The target is a HIT family protein from Streptococcus pneumoniae: MNDTNKNQYFVYEFDTSFVEMSYSQFFEGYCILFSKEPYPSLSDMPMEFRKEFLMEMSILGDAMLEVLNAYRINYDILGNSTPVLHAHLFPRYMWKRKREEKL

The starting binder is a nanobody: QVQLVESGGGLVQAGGSLRLSCAASGSISPINIMGWYRQAPGKQRELVAAIYSGGRTNYADSVKGRFTISRDNAKNTVYLQMNSLKPGDTAVYYCNLVEIRPNEDANYWGQGTQVTVSS

Co-folded model of the target and the binder:
Amino acid sequence: MNDTNKNQYFVYEFDTSFVEMSYSQFFEGYCILFSKEPYPSLSDMPMEFRKEFLMEMSILGDAMLEVLNAYRINYDILGNSTPVLHAHLFPRYMWKRKREEKL
Amino acid sequence: QVQLVESGGGLVQAGGSLRLSCAASGSISPINIMGWYRQAPGKQRELVAAIYSGGRTNYADSVKGRFTISRDNAKNTVYLQMNSLKPGDTAVYYCNLVEIRPNEDANYWGQGTQVTVSS
């Protein structure tokens, strides 16, 4: 991290994945979990690597629930245009749920 | 819409050095990946180096120890310092930006800059 213009990043490393979170994102607490190896999809991952990656993703989700006081984590794995598999983890908050339900 | 502007290519003798730069115009997502790919005549485009917005880097085995990727997030600019250049490094080098976005990632490419390493 080499920038003072309010881009704050949390970076954490698991065995098969690493996390980036920017506090300037669309959703408070939104995390991206990147695969350390450049597999383009879950199905391209060797099974042992895939098991560890998915477990790390769920552990991240559990930590997010506890630390952020969220009621649920939404997990999205997308990647039609990106050659490196990553998961989006979106915390959902009760104080935001009423506003978003009206939309 | 993002535009990538590359610079710094050229002709250099083996053992020499070059520094490539690529600036992204406009507003980009705070979580993104910038990097460099290269393509020699008759070969497929290959990853040279990538740097994530959080600072993690990846390098192709063929360039480890010789090339260093870095970025300036305030300027949305990525750099590739290429040292100990070899004739096998001769290629067109392309800047790449991947924006990580909630609905769909966006992928952008520069037009390429020629690097030629003479023996």

The site is a sheet with flanking loops. The binder's CDR1 lies against target Y9, S22, I32 and F34, CDR2 against target E13, F18 and E20, and CDR3 against target Y30, H86 and F90. Numbering runs sequentially along each chain, not by an antibody scheme, and every swap is in the binder. All structures and outcomes here come from comparing computed models, not from measurement.

## Variant 1: R56→K

In CDR2, R56 forms a salt bridge with target E13 and rests on F18 and the like-charged K36. The binder bearing R56→K is predicted to engage the target about as tightly as the starting design, which we keep. Lysine retains the salt bridge and the F18 contact, so the two cations seem interchangeable.

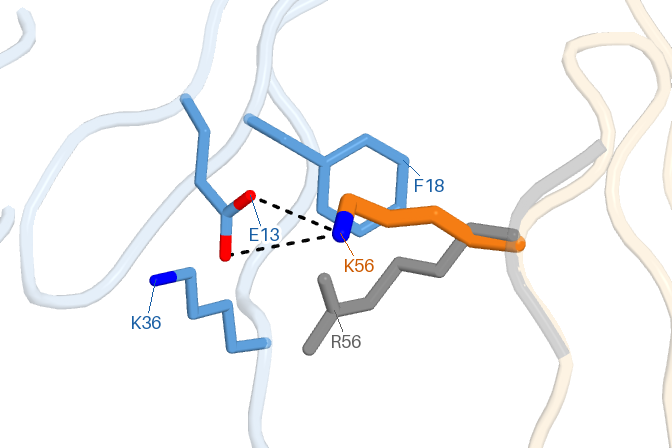
R56→K beside target E13, F18 and K36, with the old side chain gray, the new one orange and target residues blue. Here and below, any dashes link polar atoms that lie close in one sampled model; the description keeps to bonds found in a majority of the models.

## Variant 2: Y52→E

Y52, also in CDR2, lies against target F18 and F34. In the model, Y52→E is a loss for binding, and we drop it. No reliable pose emerges, but a carboxylate is plausibly a poor partner for two phenyl rings.

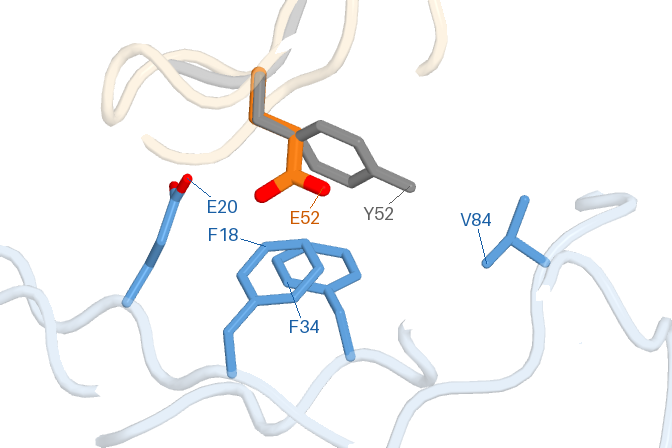
Y52→E laid onto the earlier design's pose, near target F18, E20, F34 and V84.

## Variant 3: Y52→T

The same tyrosine on target F18 and F34 now becomes a small, uncharged residue. The Y52→T mutant is expected to bind far less avidly and is discarded. Its placement is again uncertain. Since threonine also does badly, the missing ring probably matters more than added charge.

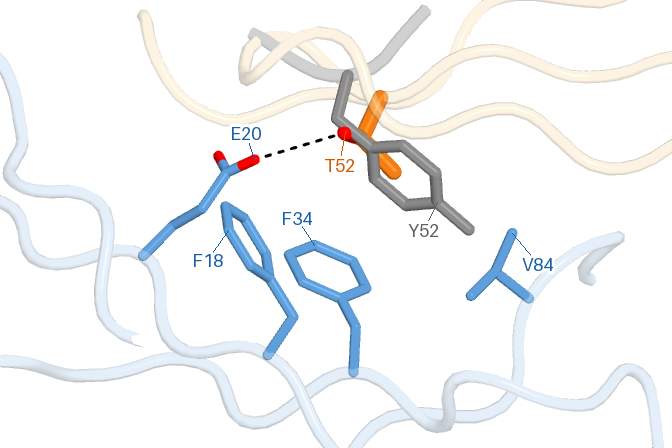
Y52→T near target F18, E20, F34 and V84.

## Variant 4: I100→D

I100 in CDR3 sits against target I32, F34 and H86. With I100→D, predicted affinity falls steeply, so isoleucine stays. The model finds no dependable pose. Aspartate would likely give up water on this largely hydrophobic patch and get little in return.

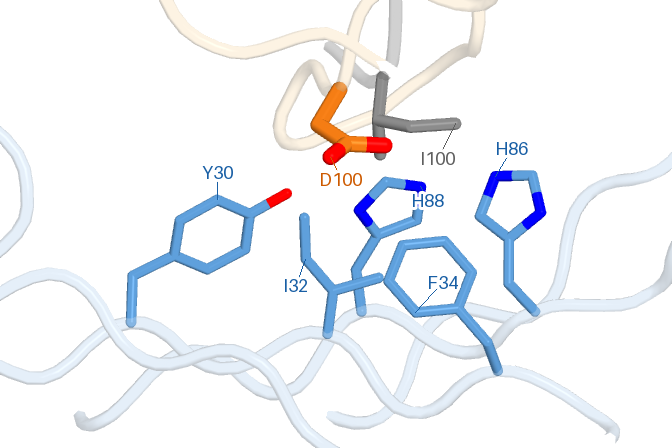
I100→D among target Y30, I32, F34, H86 and H88.

## Variant 5: R56→Y

We return to R56, paired with target E13 and touching F18 and K36. If R56→Y is introduced, binding is predicted to improve, making this the best design so far. Tyrosine gives up the salt bridge but still covers target F18 and K36, and CDR1 contacts shift a little. A neutral ring probably suits this surface better than either cation.

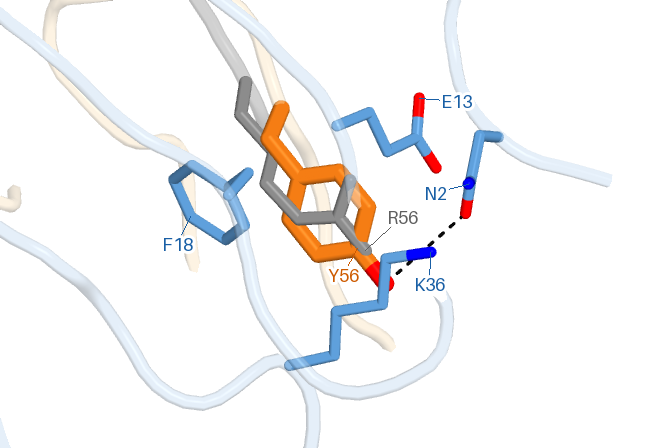
R56→Y with target E13, F18 and K36.

## Variant 6: S53→H

In CDR2, S53 hydrogen-bonds to target E20 and, through its backbone, to N7. In the calculation, S53→H appears to compromise binding and is not kept. Histidine leans on target Y9 but makes neither bond, which may explain the loss.

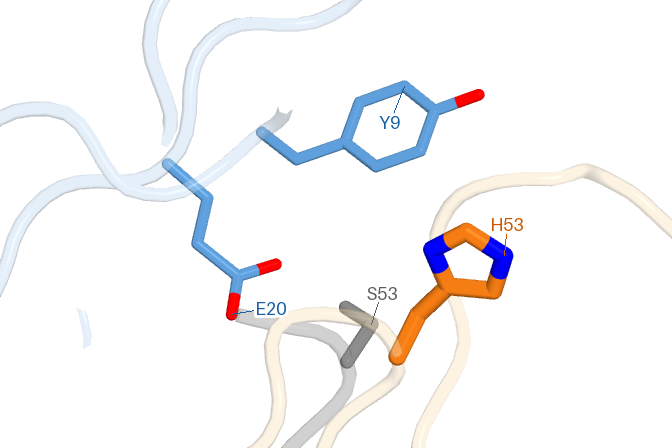
S53→H near target Y9 and E20.

## Variant 7: S53→K + D105→N

S53 bonds to target N7 and E20, while D105 in CDR3 touches target T82 and bonds to H86. The binder bearing both swaps is predicted to engage the target less tightly, and we keep neither. N105 holds the bond to target H86 and adds a backbone bond to S81. K53, like histidine, only rests on target Y9. That makes it the likelier cause, though the pair cannot prove it.

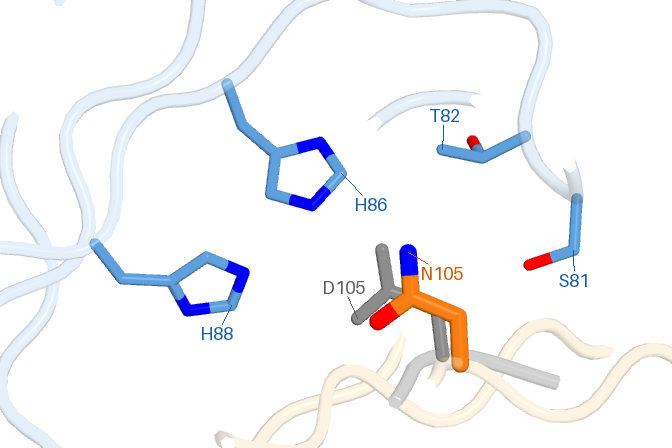
D105→N beside target S81, T82, H86 and H88.

## Variant 8: N58→W

N58 in CDR2 hydrogen-bonds to the backbone of target K36. By prediction, N58→W is a large gain for binding, and it joins Y56 in the best design so far. Tryptophan bonds to target E37 and lies across E37 and P38. The indole probably helps by covering loop surface beyond asparagine's reach while still donating a hydrogen bond.

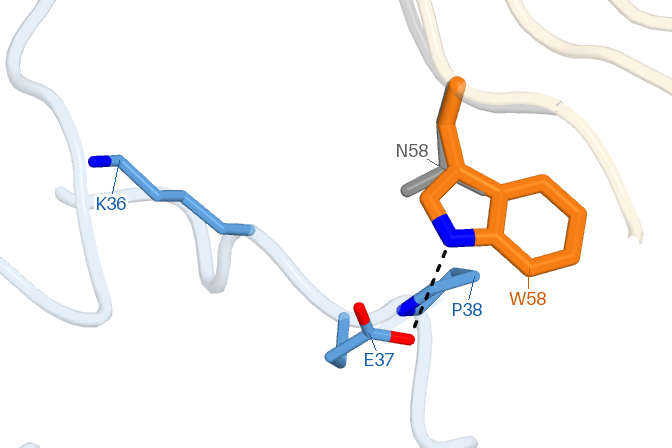
N58→W against target K36, E37 and P38.

## Variant 9: Y56→R + P102→Y

Y56 covers target F18 and K36, and P102 in CDR3 nestles against target F27, Y30 and F90. This mutant is expected to bind far less avidly, so both swaps go. R56 regains target E13 but again sits near K36's positive charge. Y102 loses target Y30, and CDR2's backbone bonds to target N7 disappear. Undoing variant 5 probably costs something, but the share due to Y102 is unknown.

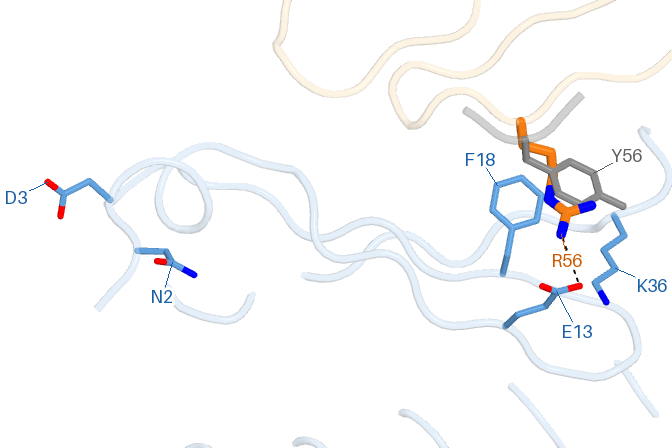
Y56→R with target E13, F18 and K36.

## Variant 10: N103→S

N103 in CDR3 only grazes target F27. With N103→S, computed affinity holds steady, and we keep asparagine. Serine makes no consistent contact, suggesting that this position contributes little.

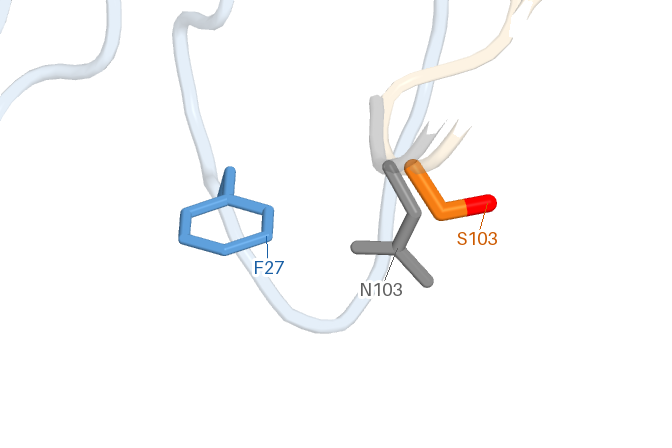
N103→S near target F27.

## Variant 11: P30→V

P30 in CDR1 rests on target Y9. If P30→V is introduced, binding is predicted to stay about the same, so the best design so far stands. Valine meets the same ring, and either small nonpolar side chain seems adequate.

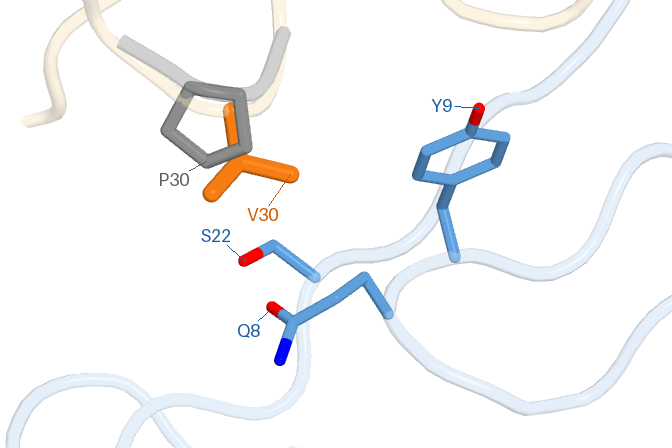
P30→V near target Q8, Y9 and S22.

## Variant 12: I33→L + R101→L

I33 in CDR1 contacts target F34 and V84, while R101 in CDR3 just brushes target Y30 and H88. In the model, the pair appears to compromise binding and is dropped. L101 remains peripheral, L33 hardly reaches its partners, and CDR2 loses its bonds to target N7. Isoleucine's branching may fit better, but neither swap is tested alone.

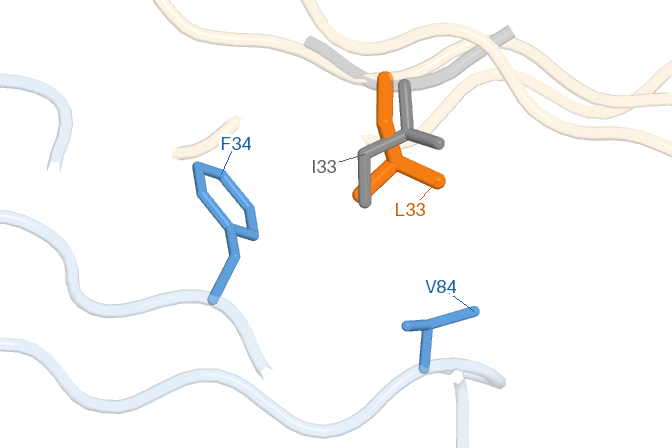
I33→L beside target F34 and V84.

## Variant 13: D105→N

D105, touching target T82 and bonded to H86, now changes by itself. The binder bearing D105→N is predicted to engage the target as tightly as the best design so far, which stands. Asparagine bonds to both target residues, so the charge seems dispensable. This also points to K53 as the trouble in variant 7.

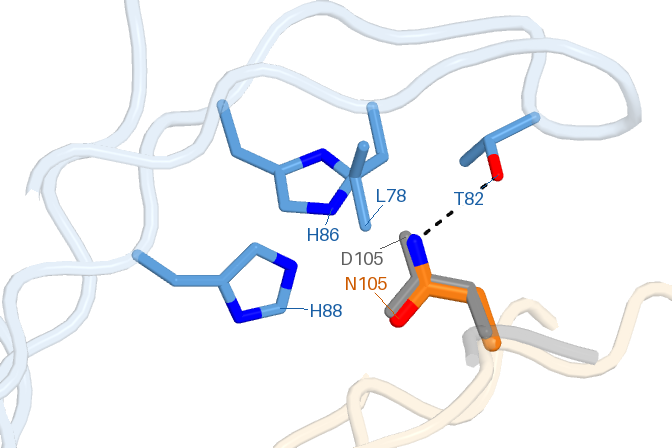
D105→N with target L78, T82, H86 and H88.

## Variant 14: P102→N + N107→Y

P102 meets target F27, Y30 and F90, and N107 in CDR3 bonds to the backbone of target S81. The computed result is a loss for binding, and neither swap is kept. Y107 trades its bond for contact with target S81 and T82. N102 only skims the aromatic cluster, and CDR1 loses target Y9. Proline may fit those rings particularly well, though it is never replaced alone.

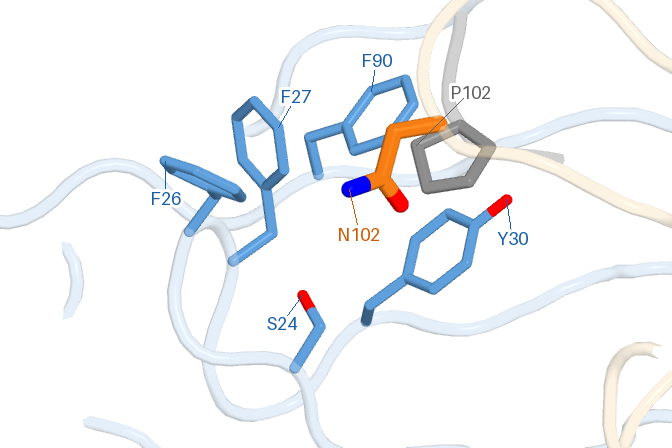
P102→N near target S24, F27, Y30 and F90.

## Variant 15: S53→Q + G54→Q

S53 and its CDR2 neighbor G54 both bond to target N7 and E20, the glycine through its backbone. This mutant is expected to bind far less avidly and is discarded. Q54 touches target V11 and F18 and bonds to E20, but Q53 has no stable contact and both bonds to N7 vanish. A side chain at 54 may distort the turn, although two swaps leave the cause open.

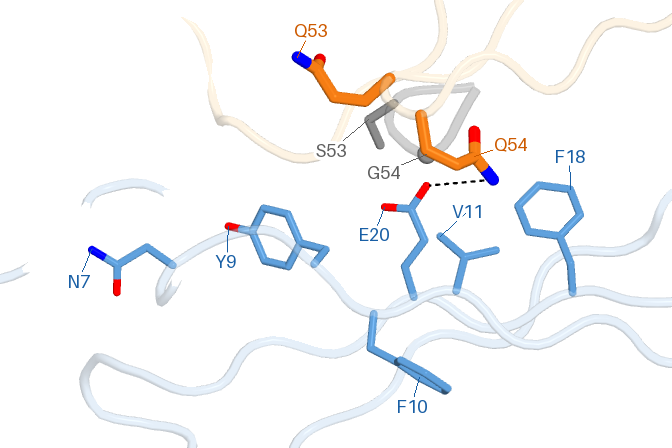
S53→Q + G54→Q near target N7, Y9, V11, F18 and E20.

## Variant 16: G54→I + V98→S

G54 makes its backbone bonds to target N7 and E20, and V98 in CDR3 touches target T82 and P83. With these swaps, predicted affinity falls, so we keep neither. I54 rests on target F18 and E20 without those bonds, and S98 loses target P83. Either could be responsible, but both replacements of G54 coincide with lost bonds to target N7.

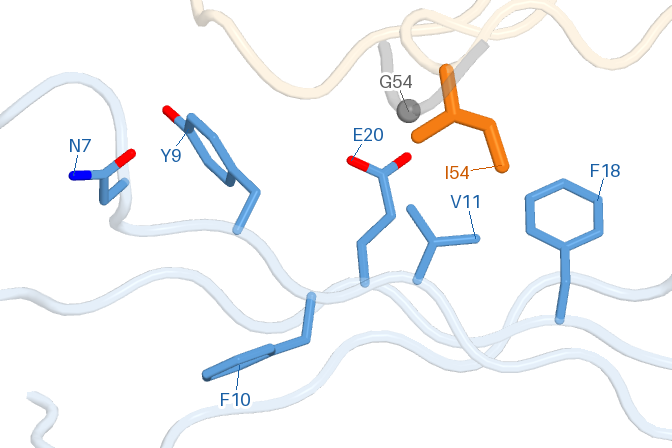
G54→I near target N7, F18 and E20.

## Variant 17: P30→E + S53→Q

P30 rests on target Y9, and S53 bonds to target N7 and E20. If both swaps are introduced, binding is predicted to improve, and the pair enters the best design so far. E30 keeps target Y9 and bonds to S22 and the backbone of Y23. Q53 touches target Y9 while bonding through its backbone to N7 and E20, and binder Y56 gains target K6 and F10. With G54 intact, glutamine seems to add contact while preserving the turn, though the credit cannot yet be divided.

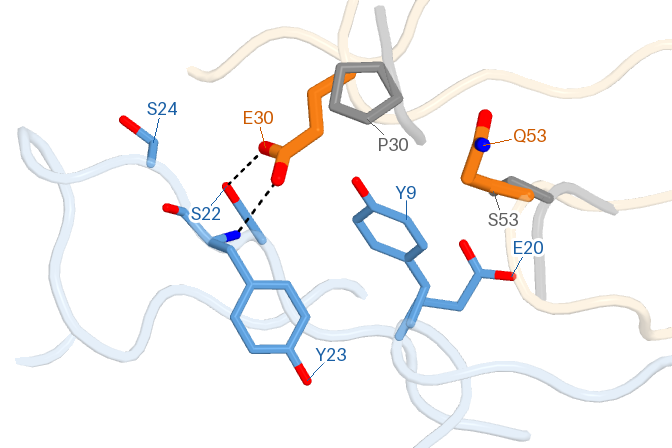
P30→E + S53→Q with target Y9, E20, S22 and Y23.

## Variant 18: N107→L

N107 bonds to the backbone of target S81 and now also touches P83. In the calculation, N107→L appears neutral and is not adopted. Leucine keeps only the contact with target P83, so the bond is probably worth little, or nonpolar contact makes up for it.

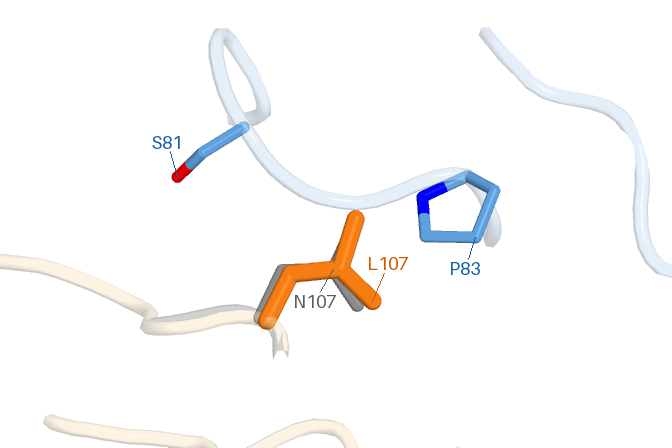
N107→L beside target S81 and P83.

## Variant 19: E30→V

E30 touches target Y9 and bonds to S22 and Y23. The binder bearing E30→V is predicted to engage the target about as tightly, so glutamate stays. Valine keeps only target Y9, and binder Q53 loses its bond to target E20, without evident cost. Since valine matches both proline and glutamate here, the gain in variant 17 probably owes more to Q53.

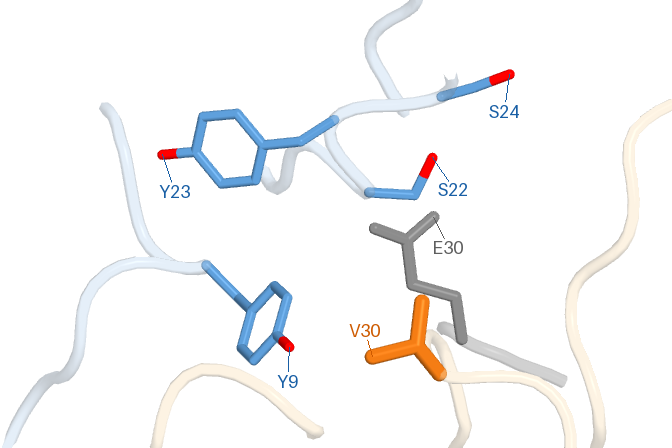
E30→V near target Y9, S22, Y23 and S24.

## What this target wants

The best design overall is variant 17, carrying P30→E + S53→Q + R56→Y + N58→W. It is predicted to bind far better than the start, with a confidently modelled interface.

Its sequence is: QVQLVESGGGLVQAGGSLRLSCAASGSISEINIMGWYRQAPGKQRELVAAIYQGGYTWYADSVKGRFTISRDNAKNTVYLQMNSLKPGDTAVYYCNLVEIRPNEDANYWGQGTQVTVSS

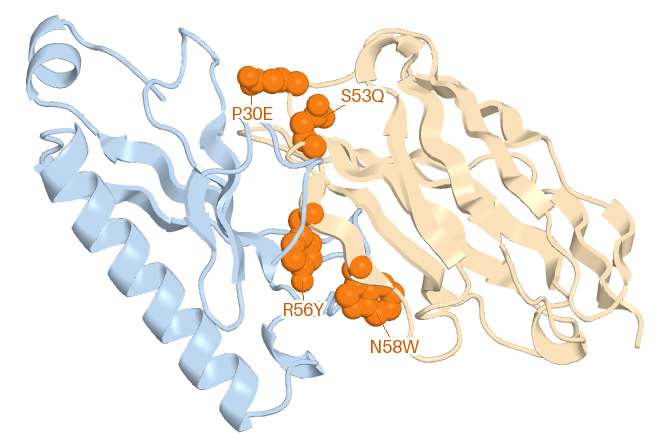
The final complex, with the target pale blue, the binder pale orange and side chains that differ from the start as orange spheres.

The predictions favor an aromatic CDR2: Y52 on target F18 and F34, a neutral Y56 over target F18 and K36, and W58 across target E37 and P38. They also favor hydrophobic I100 against target I32, F34 and H86. Glutamine at 53 appears to suit target Y9 when glycine follows it and the backbone can still bond to target N7. Binder I33, G54, V98 and P102 seem worth keeping, although that evidence comes only from paired swaps.

The edges are more forgiving. Binder position 30 accepts proline, valine or glutamate, 103 asparagine or serine, 105 aspartate or asparagine, and 107 asparagine or leucine. The models argue against losing the ring at 52, placing an acid at 100, or using histidine and probably lysine at 53. At 56 they prefer tyrosine to a cation, even one that forms a salt bridge.